Substitutions in a nanobody designed against a Burkholderia OB fold protein

The target was a YgiW/YdeI family stress tolerance OB fold protein from Burkholderia.

Target sequence: MKKLIVVMTLVSACINAFADDSPSAAAHTESVTVKQLLASGVDDQPAMLRGHITKPLGDDKYVFTDGTGELVVKVKRKLLPNGQSVAPERTVELTGKWDHEKSPEQSKLKVKQLRLIP

Starting nanobody, numbered sequentially: QVQLQESGGGLVQPGGSLRLSCAASGSIFHNRSMGWYRQDPGKGRELVALIISEVLFYYAGSVKGRFTISRDNAKNTVYLEMSSLKPEDTAVYYCNAFRFNRYSRYEEFWGQGTQVTVSS

In silico complex, binder last:
């Protein structure tokens, strides 16, 4: 009786320790290329990309490139500096989750954090 | 001299069809995203259709299902097939090409435009 209760308590504590917010998960996200993400990315995979936002597509969507390929990113307005689009010449680091769809035009990186690179 | 040259505009009746062409020099055409914008007098240019990559395309909601963008790499040409044309499609249509080059610089080119007029 006592031994089983102790084991269940430790499991609960471990579960609570991993119920962290997106910023902590983003801190452990590995950098990938657009090409790698398109070739082998799985749905809900955390990803970090470094490159350029080029063309707005509406609905908070943009074309993104790092020189290895192009994909669509979704960047909510609150993540944009001063609520304004980033100039294509600015290098950005995007951290988010890959939303993989069978139709390529529906696949996108759902961005959680945008960082301007100096 | 490196240029984008549009052709195929003209006067058409509502419900009609047109095919726009954009001929590009090889140095502009290769490894670039290409697309079509349109503009009414006194307004900004509106994105109509874009080839983002070999498998990734964009269409504005107002033209989706009626317009098709395509490219012919052998001819260095991008096309816009327009069908079921409406008076609201009347505009100057511009070809656009953009990329990041190997030196991480953004390059963007525009054609001179071609007039499309859909008479009511």
């Amino acid at each position: 009786m006592k031994k089983l209760i102790v084991v269940m308590t430790l499991v609960s504590a471990c579960i609570n320790a991993f119920a962290d917010d997106s910023p902590s998960a983003a801190a452990h996200t590995e950098s990938v290329t657009v090409k790698q993400l398109l070739a082998s990315g799985v749905d809900d995979q955390p990803a970090m990309l470094r490159g350029h936002i080029t063309k707005p597509l509406g609905d908070d969507k943009y074309v993104f490139t790092d020189g290895t390929g192009e994909l669509v990113v979704k960047v909510k307005r609150k993540l944009l500096p001063n609520g304004q689009s980033v100039a294509p010449e600015r290098t950005v680091e995007l951290t988010g989750k890959w939303d993989h769809e069978k139709s390529p035009e529906q696949s996108k990186l759902k961005v959680k954090q945008l960082r301007l690179i100096p | 001299q490196v240029q984008l040259q549009e052709s195929g505009g003209g006067l058409v009746q509502p419900g009609g069809s047109l095919r726009l062409s954009c001929a590009a020099s090889g140095s502009i055409f290769h490894n670039r995203s290409m697309g079509w914008y349109r503009q009414d007098p006194g307004k900004g240019r509106e994105l109509v259709a874009l080839i983002i990559s070999e498998v990734l395309f964009y269409y504005a909601g107002s033209v989706k299902g009626r317009f098709t963008i395509s490219r012919d790499n052998a001819k260095n040409t991008v096309y816009l097939e327009m069908s079921s044309l409406k008076p609201e499609d009347t505009a100057v249509y511009y070809c656009n090409a953009f990329r990041f080059n190997r030196y991480s610089r953004y390059e963007e080119f525009w054609g001179q435009g071609t007039q499309v007029t859909v008479s009511s």

All structures and effects on binding described here were computed predictions, and none was measured.

The first design combined N96S and F100Y in CDR3. Asn96 had hydrogen-bonded to target Lys55, and Phe100 had packed against target His52, Pro88 and Glu89. Predicted binding was reduced. Ser96 hardly reached the lysine, while Tyr100 hydrogen-bonded to target His52 and lay against Thr65. The new bond may not have made up for the contacts given up.

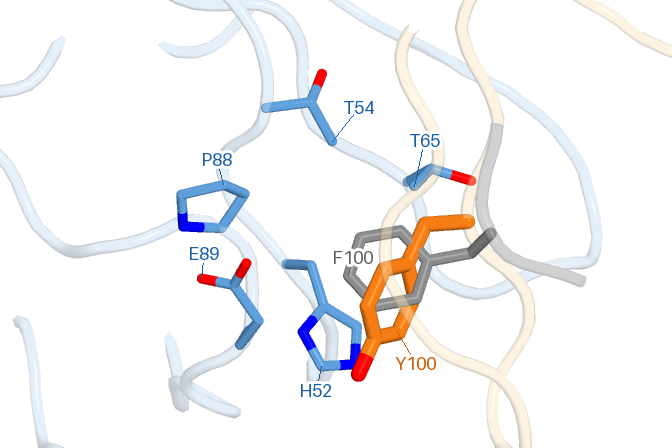
F100Y beside target His52, Thr65, Pro88 and Glu89, with the old side chain gray, the new one orange and target residues blue. Here and below, any dashes link polar atoms that lie close in one sampled model; the text follows the consensus of the predictions, so the two can differ.

Y106G and E107D were next made in CDR3 of the starting sequence. Tyr106 had rested on target Thr54, Pro88 and Glu89, whereas Glu107 had no persistent contact. This design was expected to be a much weaker binder. Neither new residue engaged the target, and Phe100 left target Glu89. Glycine may have loosened the loop besides removing the ring, although an effect of Asp107 could not be excluded.

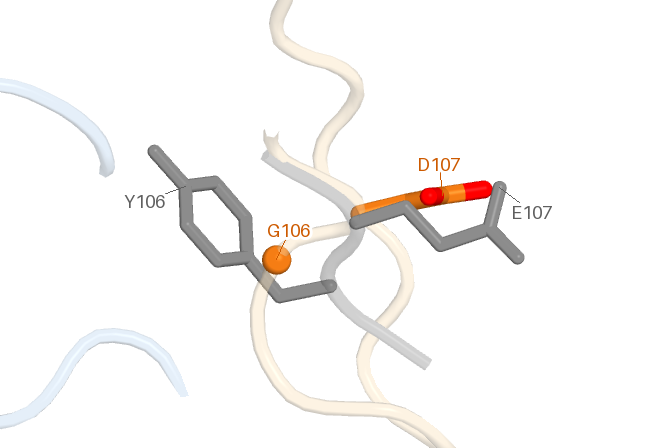
Y106G and E107D, with the old binder laid onto the new pose and no target residue close enough to draw.

I52T in CDR2 was paired with F98L in CDR3. Ile52 had packed on target Val63 and Glu70, and Phe98 on target Thr54 and Lys55. Predicted binding fell sharply, and the nanobody could not be placed with confidence. A smaller, more polar threonine would probably cover the hydrophobic valine poorly, but the two substitutions were not separated.

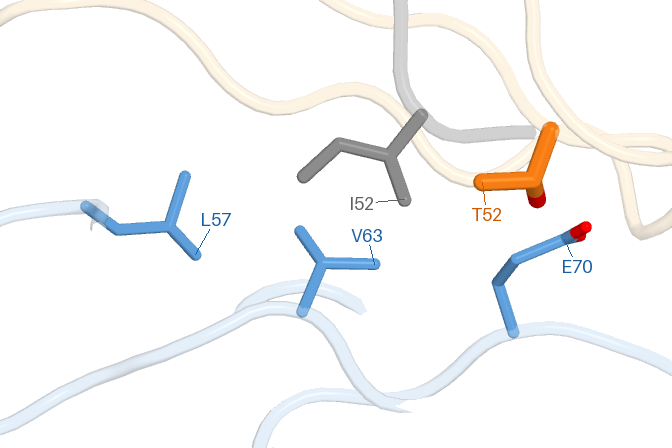
I52T with target Leu57, Val63 and Glu70.

Another design carried L56K in CDR2 and F98D. Leu56 had contacted target Leu71, Val72 and Glu105, and Phe98 had covered target Thr54 and Lys55. Predicted binding was essentially unchanged, and the starting sequence remained the parent. Lys56 hydrogen-bonded to the backbone of target Pro104 and stayed against Glu105. Asp98 formed a salt bridge with target Lys55 but sat near the like-charged Glu70. The polar gains plausibly offset this repulsion and the lost packing.

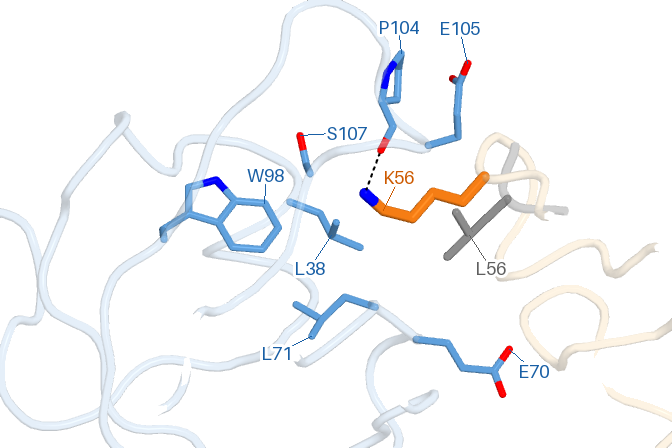
L56K with target residues including Leu71, Pro104 and Glu105.

N96K and F100N replaced the asparagine bonded to target Lys55 and the ring lying on target His52, Pro88 and Glu89. The result was a large reduction in predicted binding, with no reliable binding mode. Lys96 would have brought a positive charge toward the target lysine, and Asn100 offered little nonpolar surface, so either could have been responsible.

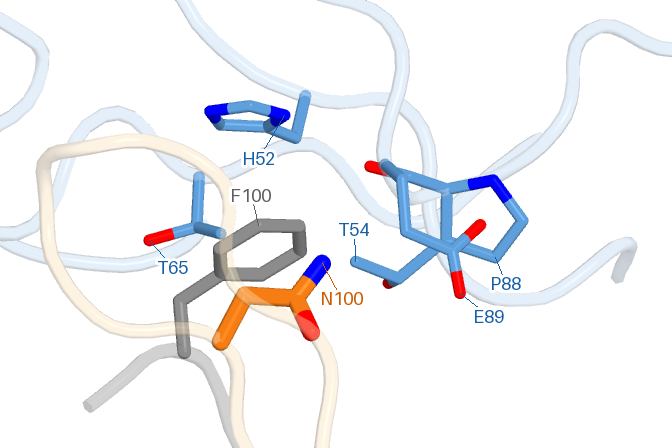
F100N laid onto the earlier design's pose, near target His52, Pro88 and Glu89.

I52T was then combined with N96Y, altering the contacts with target Val63 and Glu70 and the hydrogen bond to target Lys55. A much weaker binder was predicted, again without a well-defined complex. Both designs containing Thr52 had behaved this way, which suggested a need for isoleucine, though the bulky Tyr96 might also have crowded the target lysine.

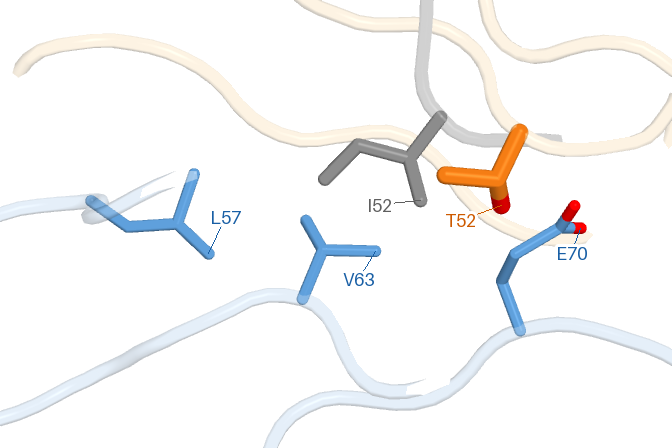
I52T near target Leu57, Val63 and Glu70.

F57V and Y58F changed neighbouring CDR2 residues. Phe57 had only grazed target Glu105, while Tyr58 had packed on target Leu57 and hydrogen-bonded to its backbone. The pair reduced predicted binding. Val57 remained peripheral, and Phe58 kept the packing but lacked the hydroxyl for the bond. That missing bond was the simplest explanation, although Val57 was not tested alone.

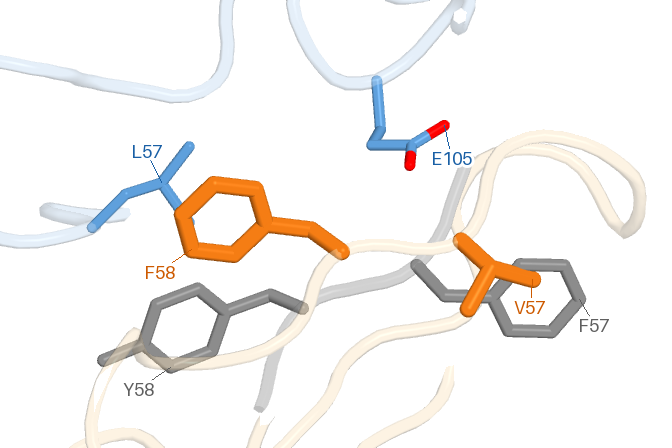
F57V and Y58F with target Leu57 and Glu105.

F98Y and Y106S were applied to the CDR3 rings that had covered target Thr54 and Lys55, and target Thr54, Pro88 and Glu89, respectively. Predicted binding stayed about the same, and neither was carried forward. Tyr98 preserved the packing and added a hydrogen bond to the backbone of target Thr54, whereas Ser106 only brushed target Pro88 and Glu89. Either a gain balanced a loss, or the ring at 106 mattered little.

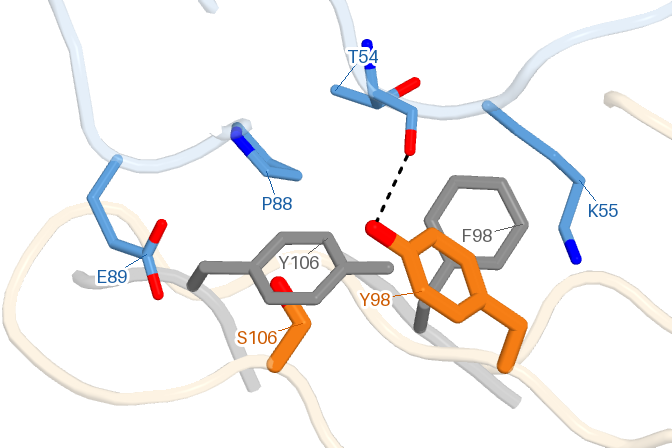
F98Y and Y106S with target Thr54, Lys55, Pro88 and Glu89.

F98Y was also paired with S104F in CDR3. Phe98 had lain on target Thr54 and Lys55, and Ser104 had made no lasting contact. Predicted binding was improved, and this design became the parent sequence. Tyr98 kept its packing and hydrogen-bonded to target Glu70, Phe104 packed on target His52, and the backbone of Tyr106 bonded to target Glu89. The added aromatic surface and hydrogen bonds may both have helped.

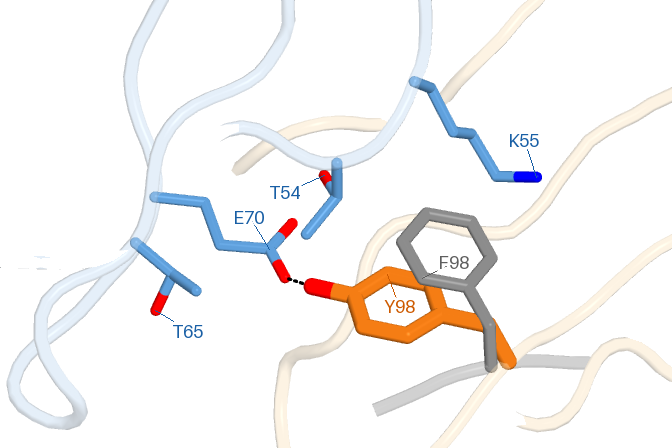
F98Y with target Thr54, Lys55, Thr65 and Glu70.

S33Y in CDR1 and V55T in CDR2 were introduced into this parent. Ser33 had made a backbone hydrogen bond with target Glu70, and Val55 had scarcely touched target Pro104. The design was expected to be a stronger binder, and both substitutions were kept. Tyr33 hydrogen-bonded to target Thr54 and packed across Thr54, Lys55 and Val63, while Tyr106 withdrew from that threonine. Since Thr55 stayed marginal, filling this surface with a ring was the likelier source of the gain.

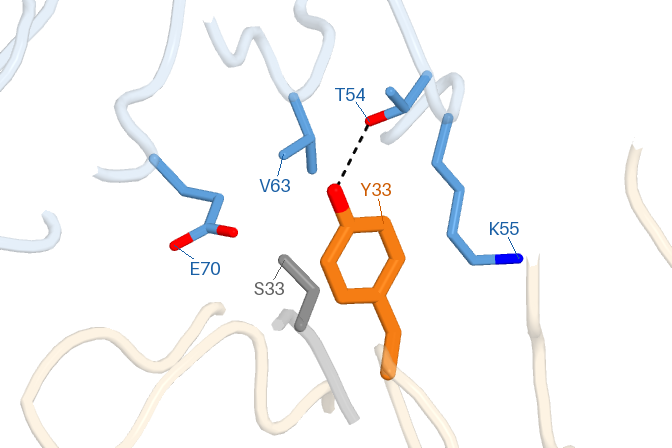
S33Y with target Thr54, Lys55, Val63 and Glu70.

The next design contained Y58K and F104Y. In the parent, Tyr58 had packed on target Leu57, and Phe104 on target His52, Thr54, Thr65 and Pro88. Predicted binding was greatly reduced. Lys58 lost the leucine contact and approached target Lys61, while Tyr104 retained target His52 and Thr65 and formed a main-chain hydrogen bond with Glu89. Charge repulsion and lost packing at position 58 seemed the more probable cause.

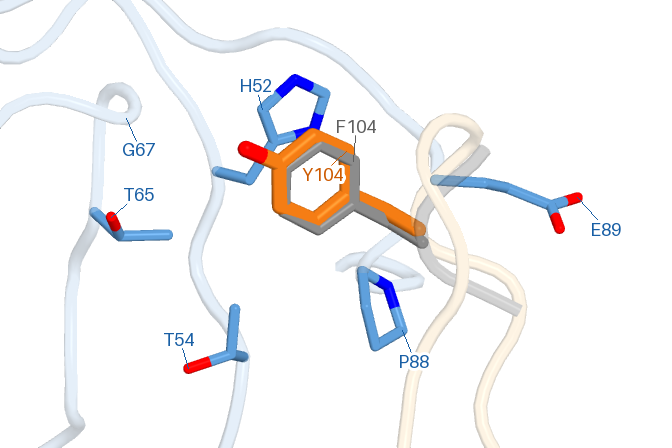
F104Y with target residues including His52, Thr65 and Glu89.

S53H in CDR2 accompanied F104G. Ser53 had been at the fringe of target Glu70, and Phe104 had covered target His52, Thr54, Thr65 and Pro88. A large drop in predicted binding followed. His53 added nothing evident, Gly104 made no stable contact, and Tyr33 lost its hold on target Thr54 and Val63. Removing the CDR3 ring may thus have disturbed the interface beyond its own site.

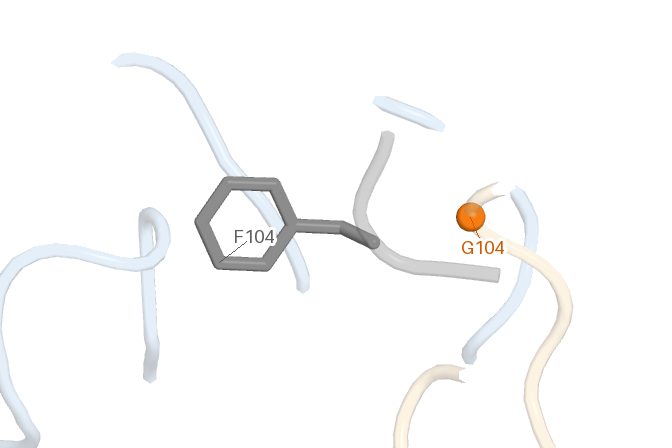
F104G, with the old binder laid onto the new pose and no target residue near enough to show.

F29S and Y33L were both in CDR1. Phe29 had not engaged the target, whereas Tyr33 had bonded to target Thr54 and packed on Thr54, Lys55 and Val63. This design was expected to be a weaker binder. Ser29 made no contact, Leu33 held only target Val63, and Leu56 slipped off target Glu70 and Leu71. Leucine apparently supplied hydrophobicity without the reach or hydroxyl of tyrosine, though Ser29 might also have altered the loop.

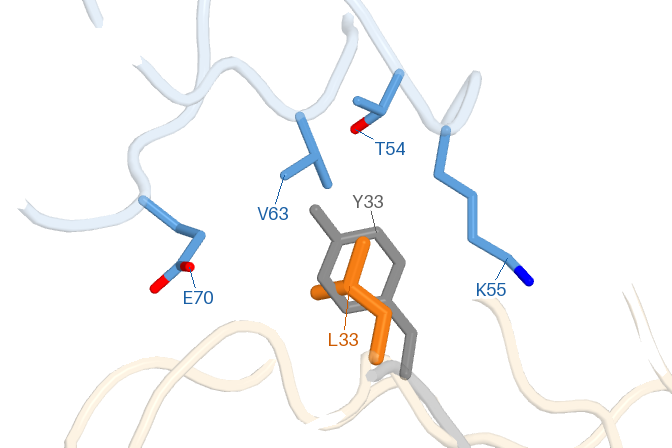
Y33L with target Thr54, Lys55, Val63 and Glu70.

F57I was combined with Y106S. Phe57 had lightly touched target Glu105, and Tyr106 by now packed only on target Pro88. Predicted binding was improved, making this the new parent sequence. Neither new side chain made much contact, so local interactions did not explain the result. Elsewhere, Tyr58 gained packing on target Lys61, framework Tyr37 packed on target Lys55, and framework Lys64 formed a salt bridge with target Glu105. The smaller residues may have let the nanobody settle more closely.

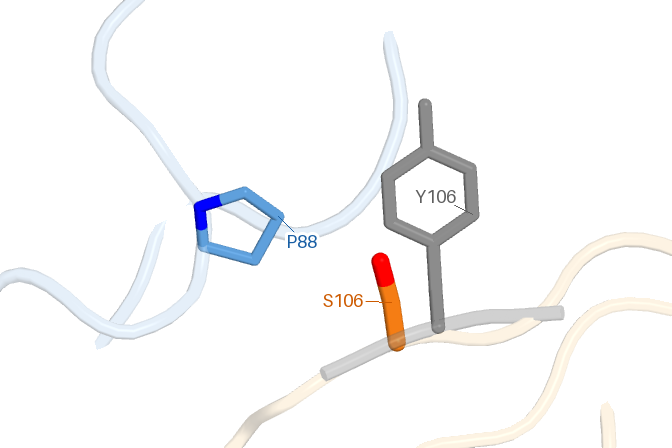
Y106S beside target Pro88.

I52K and F100H were then tested. Ile52 had still packed on target Val63 and Glu70, while Phe100 had come to lie on target Thr54 and Thr65. Predicted binding was strongly reduced, and the docking became uncertain. Despite the nearby glutamate, lysine was probably a poor partner for the valine, and the more polar histidine may have weakened the packing at 100.

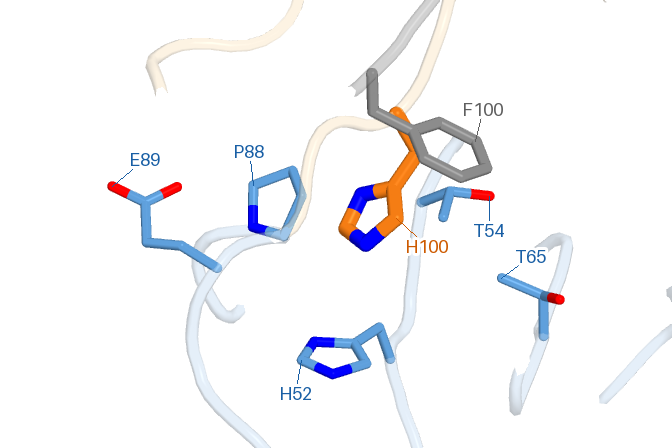
F100H laid onto the earlier design's pose, near target His52, Thr54 and Thr65.

Y33P and Y98H replaced two tyrosines that had each hydrogen-bonded to target Thr54 and packed on Thr54 and Lys55. Tyr33 had also reached target Val63 and Glu70. The design was expected to be a far weaker binder. Pro33 barely met the lysine, His98 kept only packing on the threonine, and both hydrogen bonds disappeared. Uncovering this central patch probably outweighed the contacts that Phe100 and Phe104 gained with the target loop around Glu89.

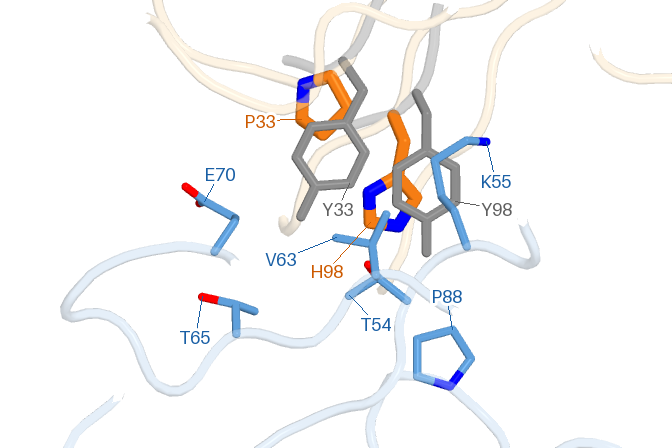
Y33P and Y98H with target residues including Thr54, Lys55, Val63 and Glu70.

Y33K and F100A removed the rings that had covered target Thr54, Lys55, Val63 and Glu70, and target Thr54 and Thr65, respectively. Predicted binding declined steeply. Lys33 formed a salt bridge with target Glu70 but gave up the rest of the patch, and Ala100 had no sustained contact. One ion pair was apparently a poor exchange for two aromatic surfaces.

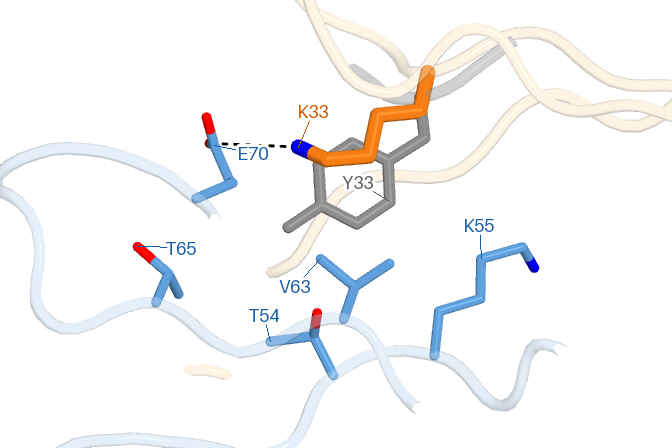
Y33K with target residues including Thr54, Lys55, Val63 and Glu70.

S53Y and I57K altered CDR2 residues that had only skimmed target Glu70 and Glu105, respectively. The pair markedly reduced predicted binding. Tyr53 made no consistent contact, and Lys57 formed no salt bridge with the glutamate. Tyr37 lost its packing on target Lys55, and Lys64 its salt bridge with target Glu105. The substituted residues' own contacts did not account for the decline, which may have reflected a shift of the loop.

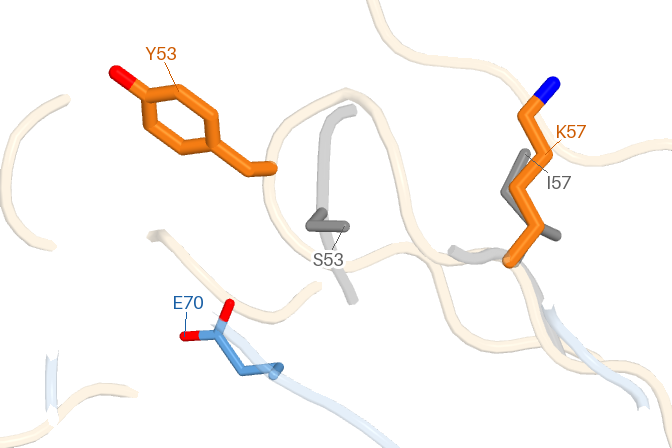
S53Y and I57K with target Glu70.

L56Y was made together with F104L. Leu56 had nestled among target Glu70, Leu71, Pro104 and Glu105. Phe104 had packed on target His52 and Thr65, with a main-chain hydrogen bond to Glu89. A far weaker binder was expected, and no dependable complex emerged. A rigid ring may have been too bulky at 56, where flexible lysine had been accommodated, and leucine may have matched the surface at 104 poorly.

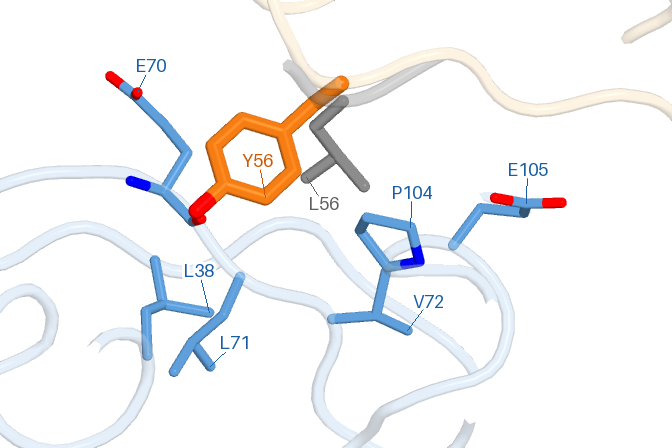
L56Y laid onto the earlier design's pose, with target residues including Glu70, Leu71, Pro104 and Glu105.

The best design overall carried S33Y, V55T, F57I, F98Y, S104F and Y106S. Its interface was confidently modelled, and its predicted binding was greatly improved over the starting nanobody.

Final sequence: QVQLQESGGGLVQPGGSLRLSCAASGSIFHNRYMGWYRQDPGKGRELVALIISETLIYYAGSVKGRFTISRDNAKNTVYLEMSSLKPEDTAVYYCNAYRFNRYFRSEEFWGQGTQVTVSS

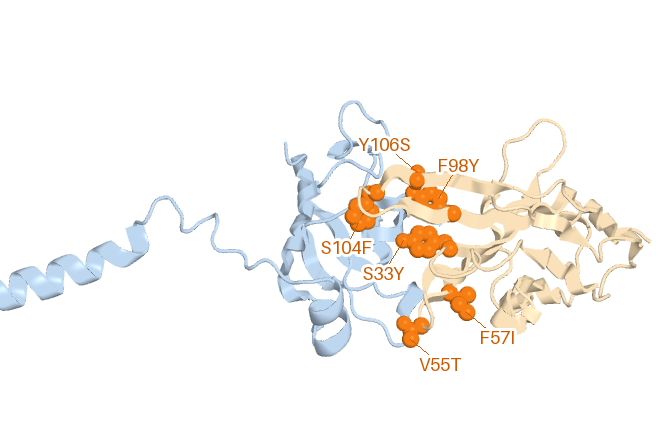
The final complex, with the target pale blue, the binder pale orange and side chains that differ from the start shown as orange spheres.

Taken together, the predictions favored aromatic coverage of the target's strand surface, supported by hydrogen bonds. Binder Tyr33 and Tyr98 covered target Thr54 and Lys55, and binder Phe100 and Phe104 extended this coverage to target Thr65 and His52. Target Lys55 was best met by polar or acidic partners, namely binder Tyr37, Asn96 and Glu108, with Leu50 packed alongside. The remaining interface favored aliphatic Ile52 against target Val63, Leu56 near target Leu71 and Pro104, Leu47 and Tyr58 against target Leu57, and the Lys64 salt bridge to target Glu105.

Because substitutions came in pairs, individual preferences remained inferences. The predictions argued against polar residues at binder position 52, replacing Asn96 or Phe100, nonaromatic residues at 33 or 104, glycine within CDR3, bulky rings at 53 or 56, and lysine close to target Lys55 or Lys61. Peripheral binder positions 57 and 106 did not need rings, and were served well by isoleucine and serine.